The target is a hemerythrin-like domain-containing protein from Treponema: MRPVNYVKDDGQSSAFINEPKDFITWDPKLRTGIPDIDSEHENLVVLCNDFYKSLLQNKDTEDYHKVIRRTLERCLNYAAIHFEDEEKLMIAANYDNYRQHKAEHEGFKEKVQIAYTRINQITISEAIKFAHYLRNWIQNHIAYDDKLYIPALVNFLKSKATKPKE

The starting design is a 72-residue minibinder: NLLNADEAIDKAIELLRAYKRGDEEALREFRELIKKYREANEAPMLIYFYHLAQIFGVEVPEEEFRAPRRLQ

Backbone model:
């Protein structure tokens, strides 16, 4: 454990900022234990971090909107793949809350699609706010929603695996 | 050709049962089935195969269940 750096207010400045610089930090506690799902979650985190990084690095360039559009497109395309994989799992396992989970997927895709369509017309401040929306949504989805269907998946497979042939 | 989900799960279970009964060739066939779906980038089936292997207590390297990355 590293102690917080020495902080003594001697009347000159009380500002002490010790913040992580990562936009989304991949935390092992986010793991579902399913290799492909965990890999897809890491990829979403990477793409969201790339989007945020590209905003900060390109805000003053002529290529700004082109770069931002490309990184957001990658995020949208990969999210669609990930959501399809999860939805197939939930359908095959007869997950009770499948429709609610799918609705969350559709809502996220719709919001990213709207931002993508308007990317040439938004300000840097609006783009940064959208990046924070992506961050919060992805973290909450990975931390809570995706872990809810796993017990249903496991029970489904155990049922098939333990039934004797008739 | 790829089987549908139910057929693929049933095939994997058949192979894993045969392996646990002493059919050593069945493990190789199971790993070939995994490879076929991995090469087809069928992540949902890889997830099912992974959990089935866990249920049967059959060790297969975790890396074999990973679909190719699709970052573009």
């Amino acid at each position: 454990m590293r102690p917080v750096n020495y902080v003594k207010d001697d009347g000159q400045s009380s500002a002490f900022i010790n913040e992580p610089k990562d936009f989304i930090t991949w935390d092992p506690k986010l793991r579902t234990g399913i290799p492909d799902i965990d890999s897809e979650h890491e990829n979403l985190v990477v793409l969201c971090n790339d989007f945020y990084k590209s905003l900060l690095q390109n805000k003053d360039t002529e290529d700004y909107h082109k770069v931002i559009r490309r990184t957001l497109e990658r995020c949208l395309n990969y999210a669609a793949i990930h959501f399809e994989d999860e939805e197939k799992l939930m359908i095959a396992a007869n997950y009770d809350n499948y429709r609610q989970h799918k609705a969350e997927h559709e809502g996220f895709k719709e919001k990213v699609q709207i931002a993508y369509t308007r990317i040439n017309q938004i300000t840097i401040s609006e783009a940064i706010k959208f990046a924070h929306y992506l961050r919060n949504w992805i973290q909450n989805h990975i931390a809570y929603d995706d872990k809810l269907y796993i017990p249903a998946l496991v029970n489904f497979l155990k049922s098939k695996a333990t039934k004797p042939k008739e | 050709n790829l089987l549908n989900a139910d057929e693929a799960i049933d095939k994997a279970i058949e192979l894993l049962r045969a392996y646990k009964r002493g059919d050593e060739e069945a493990l190789r066939e199971f790993r070939e089935l995994i490879k076929k779906y991995r090469e087809a980038n069928e992540a949902p089936m890889l997830i099912y195969f992974y959990h089935l292997a866990q249920i049967f207590g059959v060790e297969v390297p975790e890396e074999e269940f990973r679909a190719p990355r699709r970052l573009q």

The site is mostly helical. It includes the target's I34, P35 and D36, a stretch from E40 to L47, another from R74 to A92, and the run from L153 to K165. The binder meets it with helix 1, helix 3 and the loop that follows. All structures and binding outcomes here come from computer prediction, not from measurement. Each mutant is compared with the parent, meaning the best design so far.

Binder L52 rests against target L157, while binder F65 only grazes target D36. What follows from L to K at position 52 and F to E at position 65?

Predicted affinity falls sharply, and the mutant cannot be placed reliably on the target. A lysine facing a leucine and a glutamate near an aspartate could each be costly.

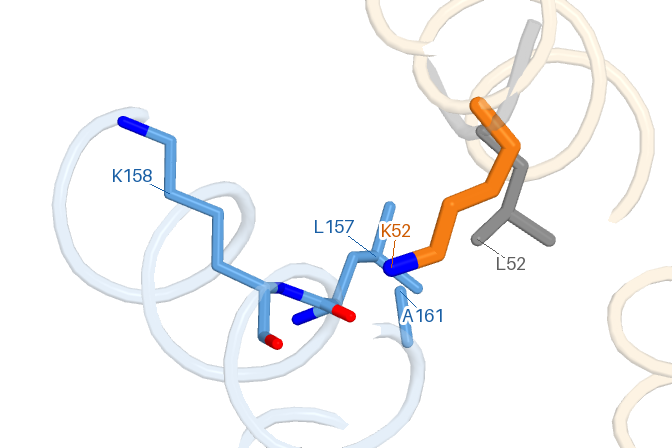
L to K at position 52, overlaid on the parent's pose near target L157, K158 and A161, with the old side chain gray, the new one orange and target residues blue. Here and below, any dashes link polar atoms that lie close in one sampled model; the description keeps to bonds found in a majority of the models.

Binder I9 touches target F156, L157 and K160, and binder I55 touches target L157 and K158. How does the design fare with I to V at position 9 and I to N at position 55?

There is a steep fall in predicted affinity, again without a trustworthy pose. Valine is shorter and asparagine polar, so both probably weaken the nonpolar cover over target L157.

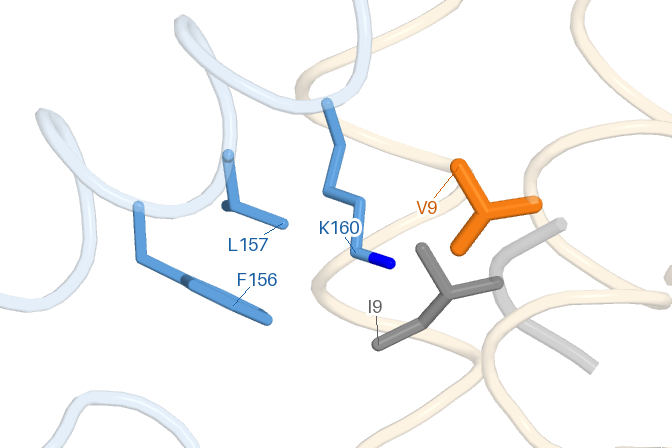
I to V at position 9, with target F156, L157 and K160.

Binder Q54 has no lasting target contact, and F65 still skims target D36. What about Q to K at position 54 and F to Y at position 65?

Predicted affinity rises, and this mutant becomes the parent. K54 stays clear of the target, but Y65 lies against target P35. Aromatic rings stack well on proline, a plausible source of the gain, though the edits are not separated.

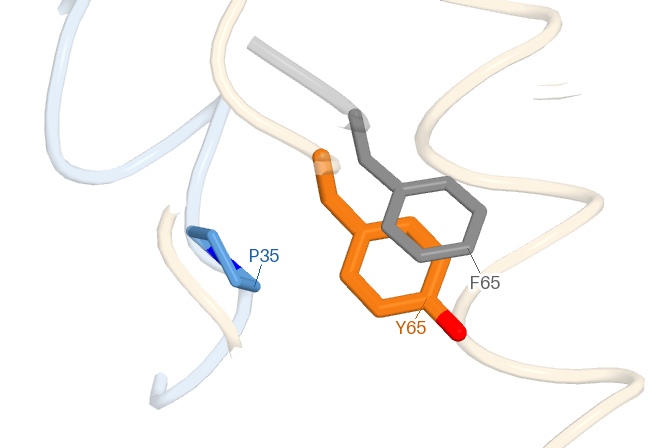
F to Y at position 65, with target P35.

Binder A43 brushes target D36, E40 and D85, and the backbone of binder A67 hydrogen-bonds to D36. Where do A to K at position 43 and A to E at position 67 lead?

Predicted affinity falls. K43 forms a salt bridge with target E40 and touches D85, but E67 loses the backbone bond, and binder R66 loses its bond to target P35. A glutamate beside this acidic patch may unsettle the loop.

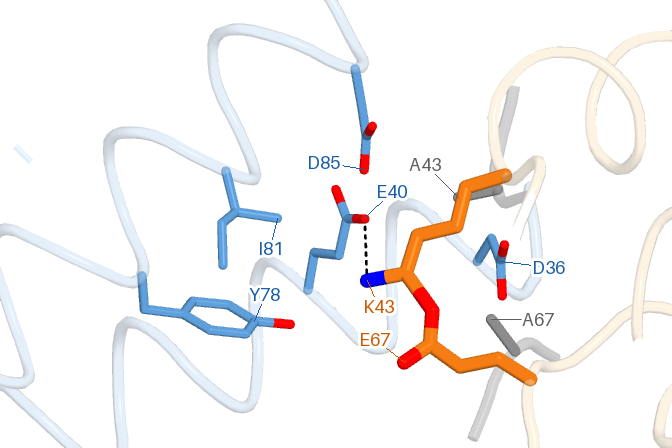
A to K at position 43 and A to E at position 67, with target D36, E40 and D85.

Binder R17 hydrogen-bonds to the backbone of target A161 and K163, and binder L71 sits against target N43, V46 and L47. What happens with R to M at position 17 and L to S at position 71?

The mutant's predicted affinity falls. Neither new residue keeps a stable contact. Methionine cannot donate arginine's hydrogen bonds to the end of the target helix, which may explain much of the loss.

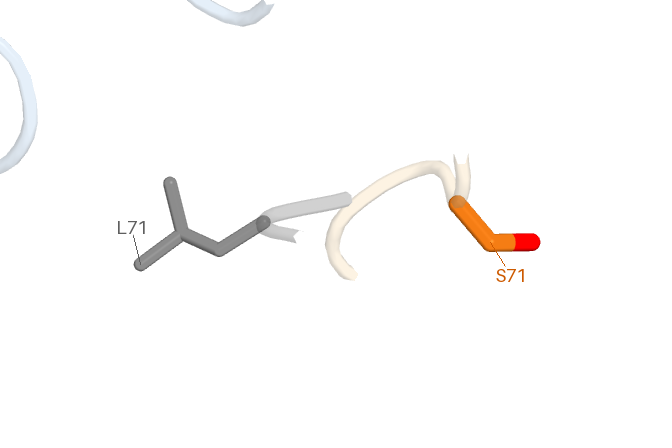
L to S at position 71, with the parent overlaid on the mutant's pose and no target residue near enough to draw.

Starting from A67's backbone bond to target D36 and the same L71 contacts, what do A to L at position 67 and L to M at position 71 do?

They bring a fall in predicted affinity. L67 keeps the bond, but M71 finds no settled contact, and binder R66 again lets go of target P35. The loop seems to sit less snugly, even though both new residues are nonpolar.

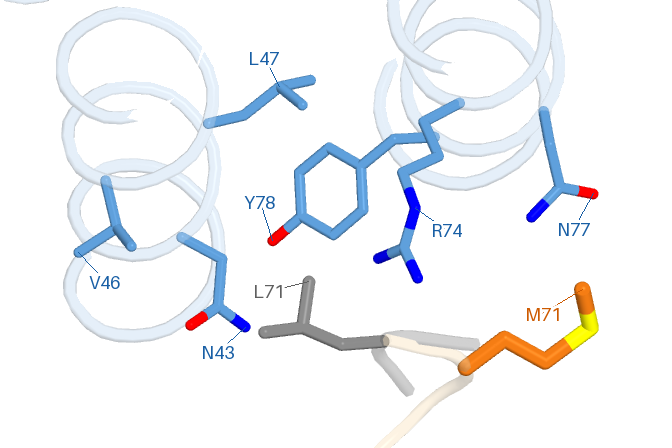
L to M at position 71, with target N43, V46, L47 and Y78.

Binder Y65 lies on target P35, and L71 on target N43, V46 and L47. What is the effect of Y to F at position 65 with L to S at position 71?

Predicted affinity falls. F65 only grazes target D36, and S71 only grazes target I81. The lost proline contact fits the idea that tyrosine helps at 65, although the serine may share the cost.

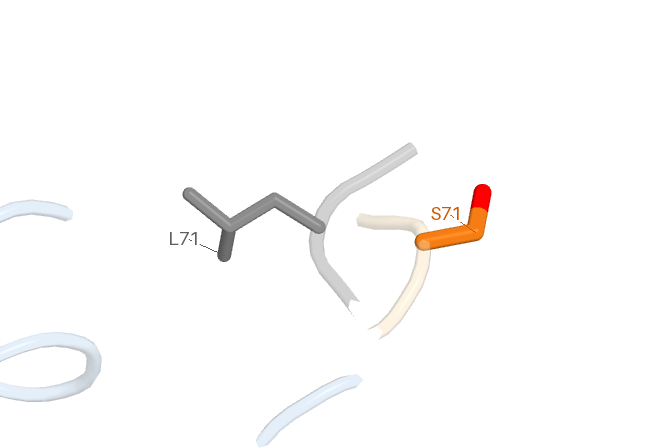
L to S at position 71, the parent laid onto the mutant's pose, with no target residue in drawing range.

Beside L71 and its three partners, binder Q72 makes slight contact with target R74. How do L to D at position 71 and Q to M at position 72 compare?

Here predicted affinity falls. D71 hardly reaches target Y78, while M72 takes over the patch of target N43, L47 and Y78. Binder Y50 loses target G33 and I34, and binder H51 loses target V154, so the shift may come at helix 3's expense.

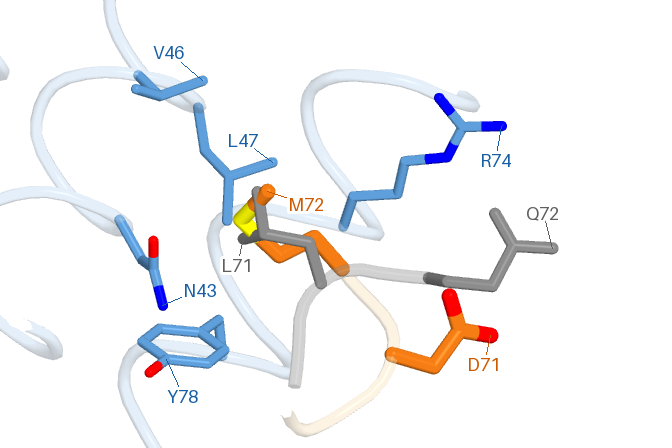
L to D at position 71 and Q to M at position 72, with target N43, L47, R74 and Y78.

Binder E14 has no regular partner on the target, and binder Y48 touches target L89, L153 and L157. What comes of E to R at position 14 and Y to I at position 48?

Predicted affinity rises, and both edits are carried forward. R14 makes no lasting contact, and I48 keeps just target L89 and L157. The contacts do not explain the gain, though a compact aliphatic side chain may fit better between the two leucines.

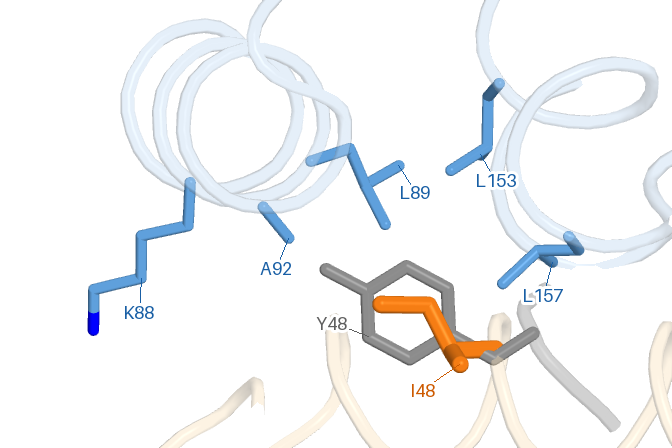
Y to I at position 48, with target L89, L153 and L157.

Binder H51 now touches only target I34, and binder F56 touches target A161. What results from H to L at position 51 and F to L at position 56?

Predicted affinity rises sharply, giving a new parent. L51 reaches target I34, L153, V154 and L157, while L56 keeps A161. Replacing a polar ring with leucine in this greasy pocket is the likely reason, though position 56 may contribute.

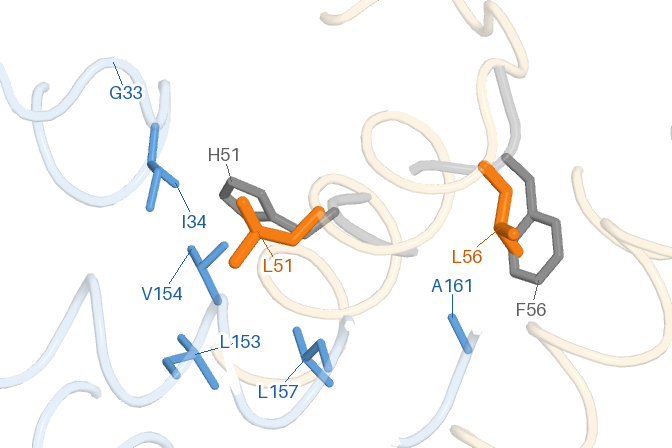
H to L at position 51 and F to L at position 56, with target I34, L153, V154, L157 and A161.

Binder Y50 leans on target P35, and Q72 skims target R74. What about Y to F at position 50 and Q to T at position 72?

Predicted affinity holds about level, so the parent stays. F50 touches target I34 as well as P35, and T72 remains marginal. The tyrosine hydroxyl appears dispensable.

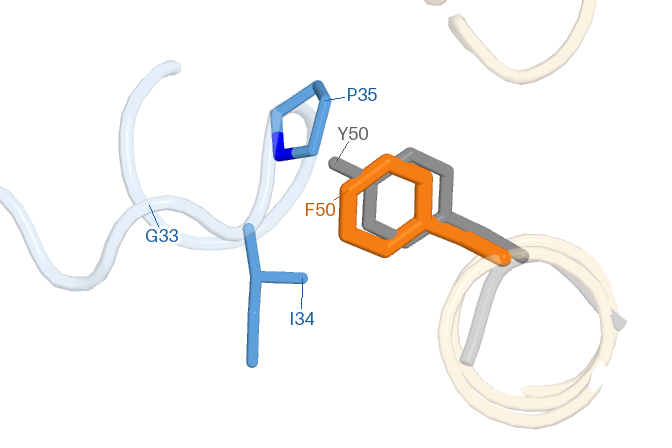
Y to F at position 50, with target G33, I34 and P35.

Binder L51 contacts target I34, L153, V154 and L157, and A67 bonds to target D36. How does the design respond to L to Y at position 51 and A to N at position 67?

A large fall in predicted affinity follows. Y51 retains only target I34 and V154, and N67 loses the backbone bond. Tyrosine is probably too bulky and polar for the pocket.

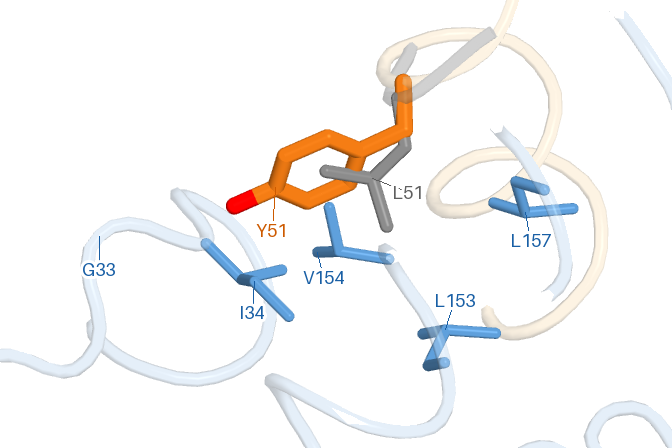
L to Y at position 51, with target I34, L153, V154 and L157.

Binder A43 grazes target E40 and D85, and I48 sits between target L89 and L157. What do A to R at position 43 and I to A at position 48 bring?

Predicted affinity falls. R43 forms salt bridges with target D36 and D85, but A48 scarcely reaches target L157. The new charge pairs apparently cannot make up for the lost nonpolar packing.

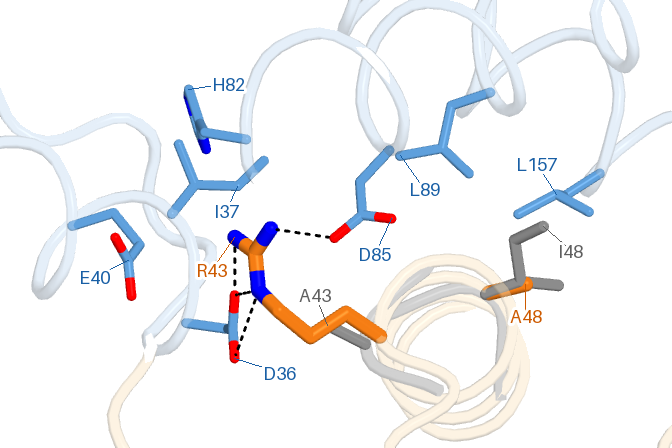
A to R at position 43 and I to A at position 48, with target D36, D85, L89 and L157.

With binder Y50 on target P35 and L56 on target A161, what follows from Y to V at position 50 and L to M at position 56?

Predicted affinity barely moves, and the parent is kept. V50 leaves the target, while M56 holds A161. Binder L51 loses target I34 and V154, perhaps offset by a new salt bridge from binder E42 to target K88.

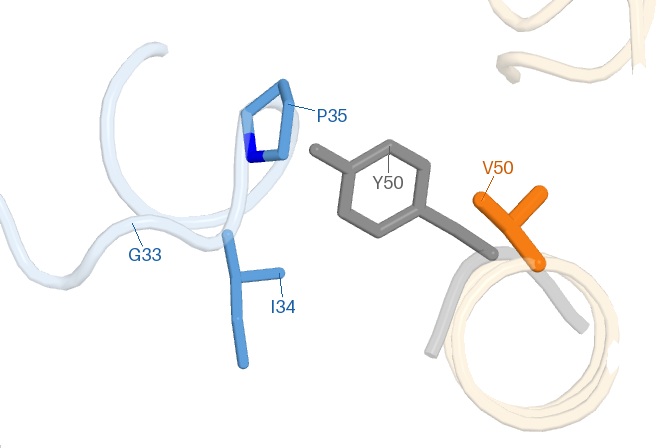
Y to V at position 50, with target G33, I34 and P35.

Binder D10 forms salt bridges with target K160 and K165, and binder I13 touches target K160 and A161. What happens with D to E at position 10 and I to W at position 13?

Predicted affinity falls steeply. E10 loses both bridges and W13 keeps only target A161, which binder R17 and L56 no longer engage. The large indole may push helix 1 away.

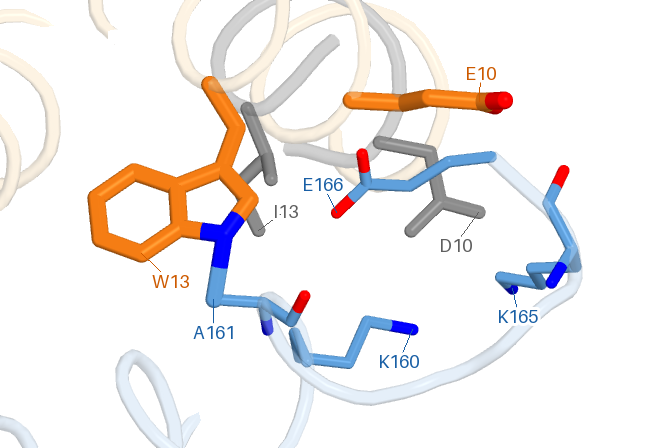
D to E at position 10 and I to W at position 13, with target K160, A161 and K165.

Binder A67 bonds to target D36, and L71 now lies against target N43, L47 and Y78. Where do A to N at position 67 and L to S at position 71 leave the design?

Predicted affinity is essentially unchanged, and the parent stands. N67 keeps the backbone bond, while S71 loses contact. L71 thus seems optional in this parent, and the earlier loss involving N67 more likely came from Y51.

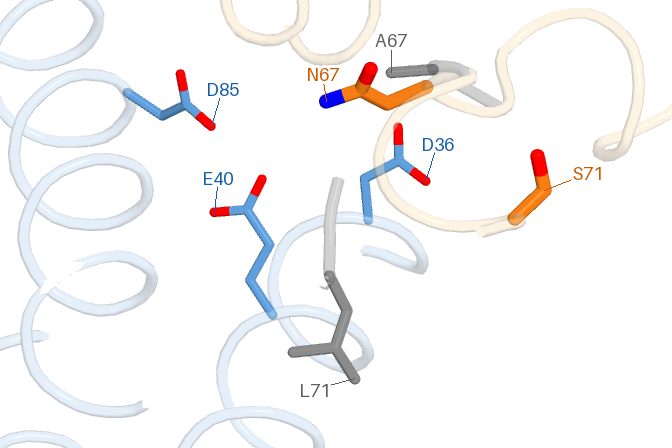
A to N at position 67 and L to S at position 71, the parent laid onto the mutant's pose, with target D36, E40 and D85.

Binder A43 skims target E40 and D85, and binder I47 touches target D36, I37 and L89. What is the result of A to Y at position 43 and I to E at position 47?

Predicted affinity falls. Y43 finds no stable partner, and E47 leaves target I37 and L89 while staying close to D36. Repulsion between the two acids probably adds to the lost packing.

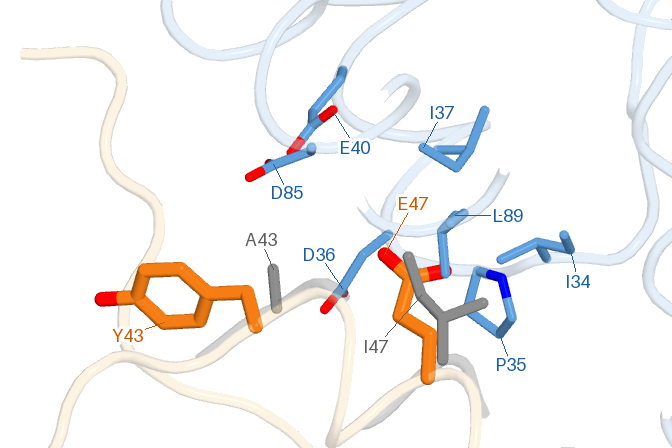
A to Y at position 43 and I to E at position 47, with target D36, I37 and L89.

The best design overall carries R14, I48, L51, K54, L56 and Y65, with a confidently modelled interface and a predicted affinity far above the start: NLLNADEAIDKAIRLLRAYKRGDEEALREFRELIKKYREANEAPMLIIFYLLAKILGVEVPEEEYRAPRRLQ

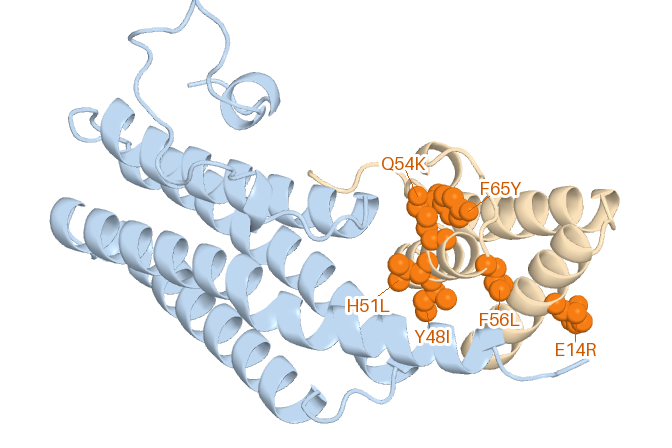
The final complex, target pale blue and binder pale orange, with side chains that differ from the start as orange spheres.

The predictions favor an aliphatic face on binder helix 3. Leucine at 51 fills the pocket of target I34, L153, V154 and L157, supported by I47, I48, L52 and I55. On helix 1, they favor keeping I9 and I13 against target K160, D10 paired with the target's lysines, and R17 bonded to its backbone. In the loop, the preference is for tyrosine at 65 and an intact backbone bond from 67 to target D36. Positions 50, 56 and, in the final design, 71 and 72 look more forgiving.

Since edits come in pairs, individual liabilities are inferences. The predictions disfavor polar residues around target L157, acids near target D36, large rings at 13 or 51, and alanine at 48. None of the mutants with a larger side chain at 43 improves, even those that gain salt bridges.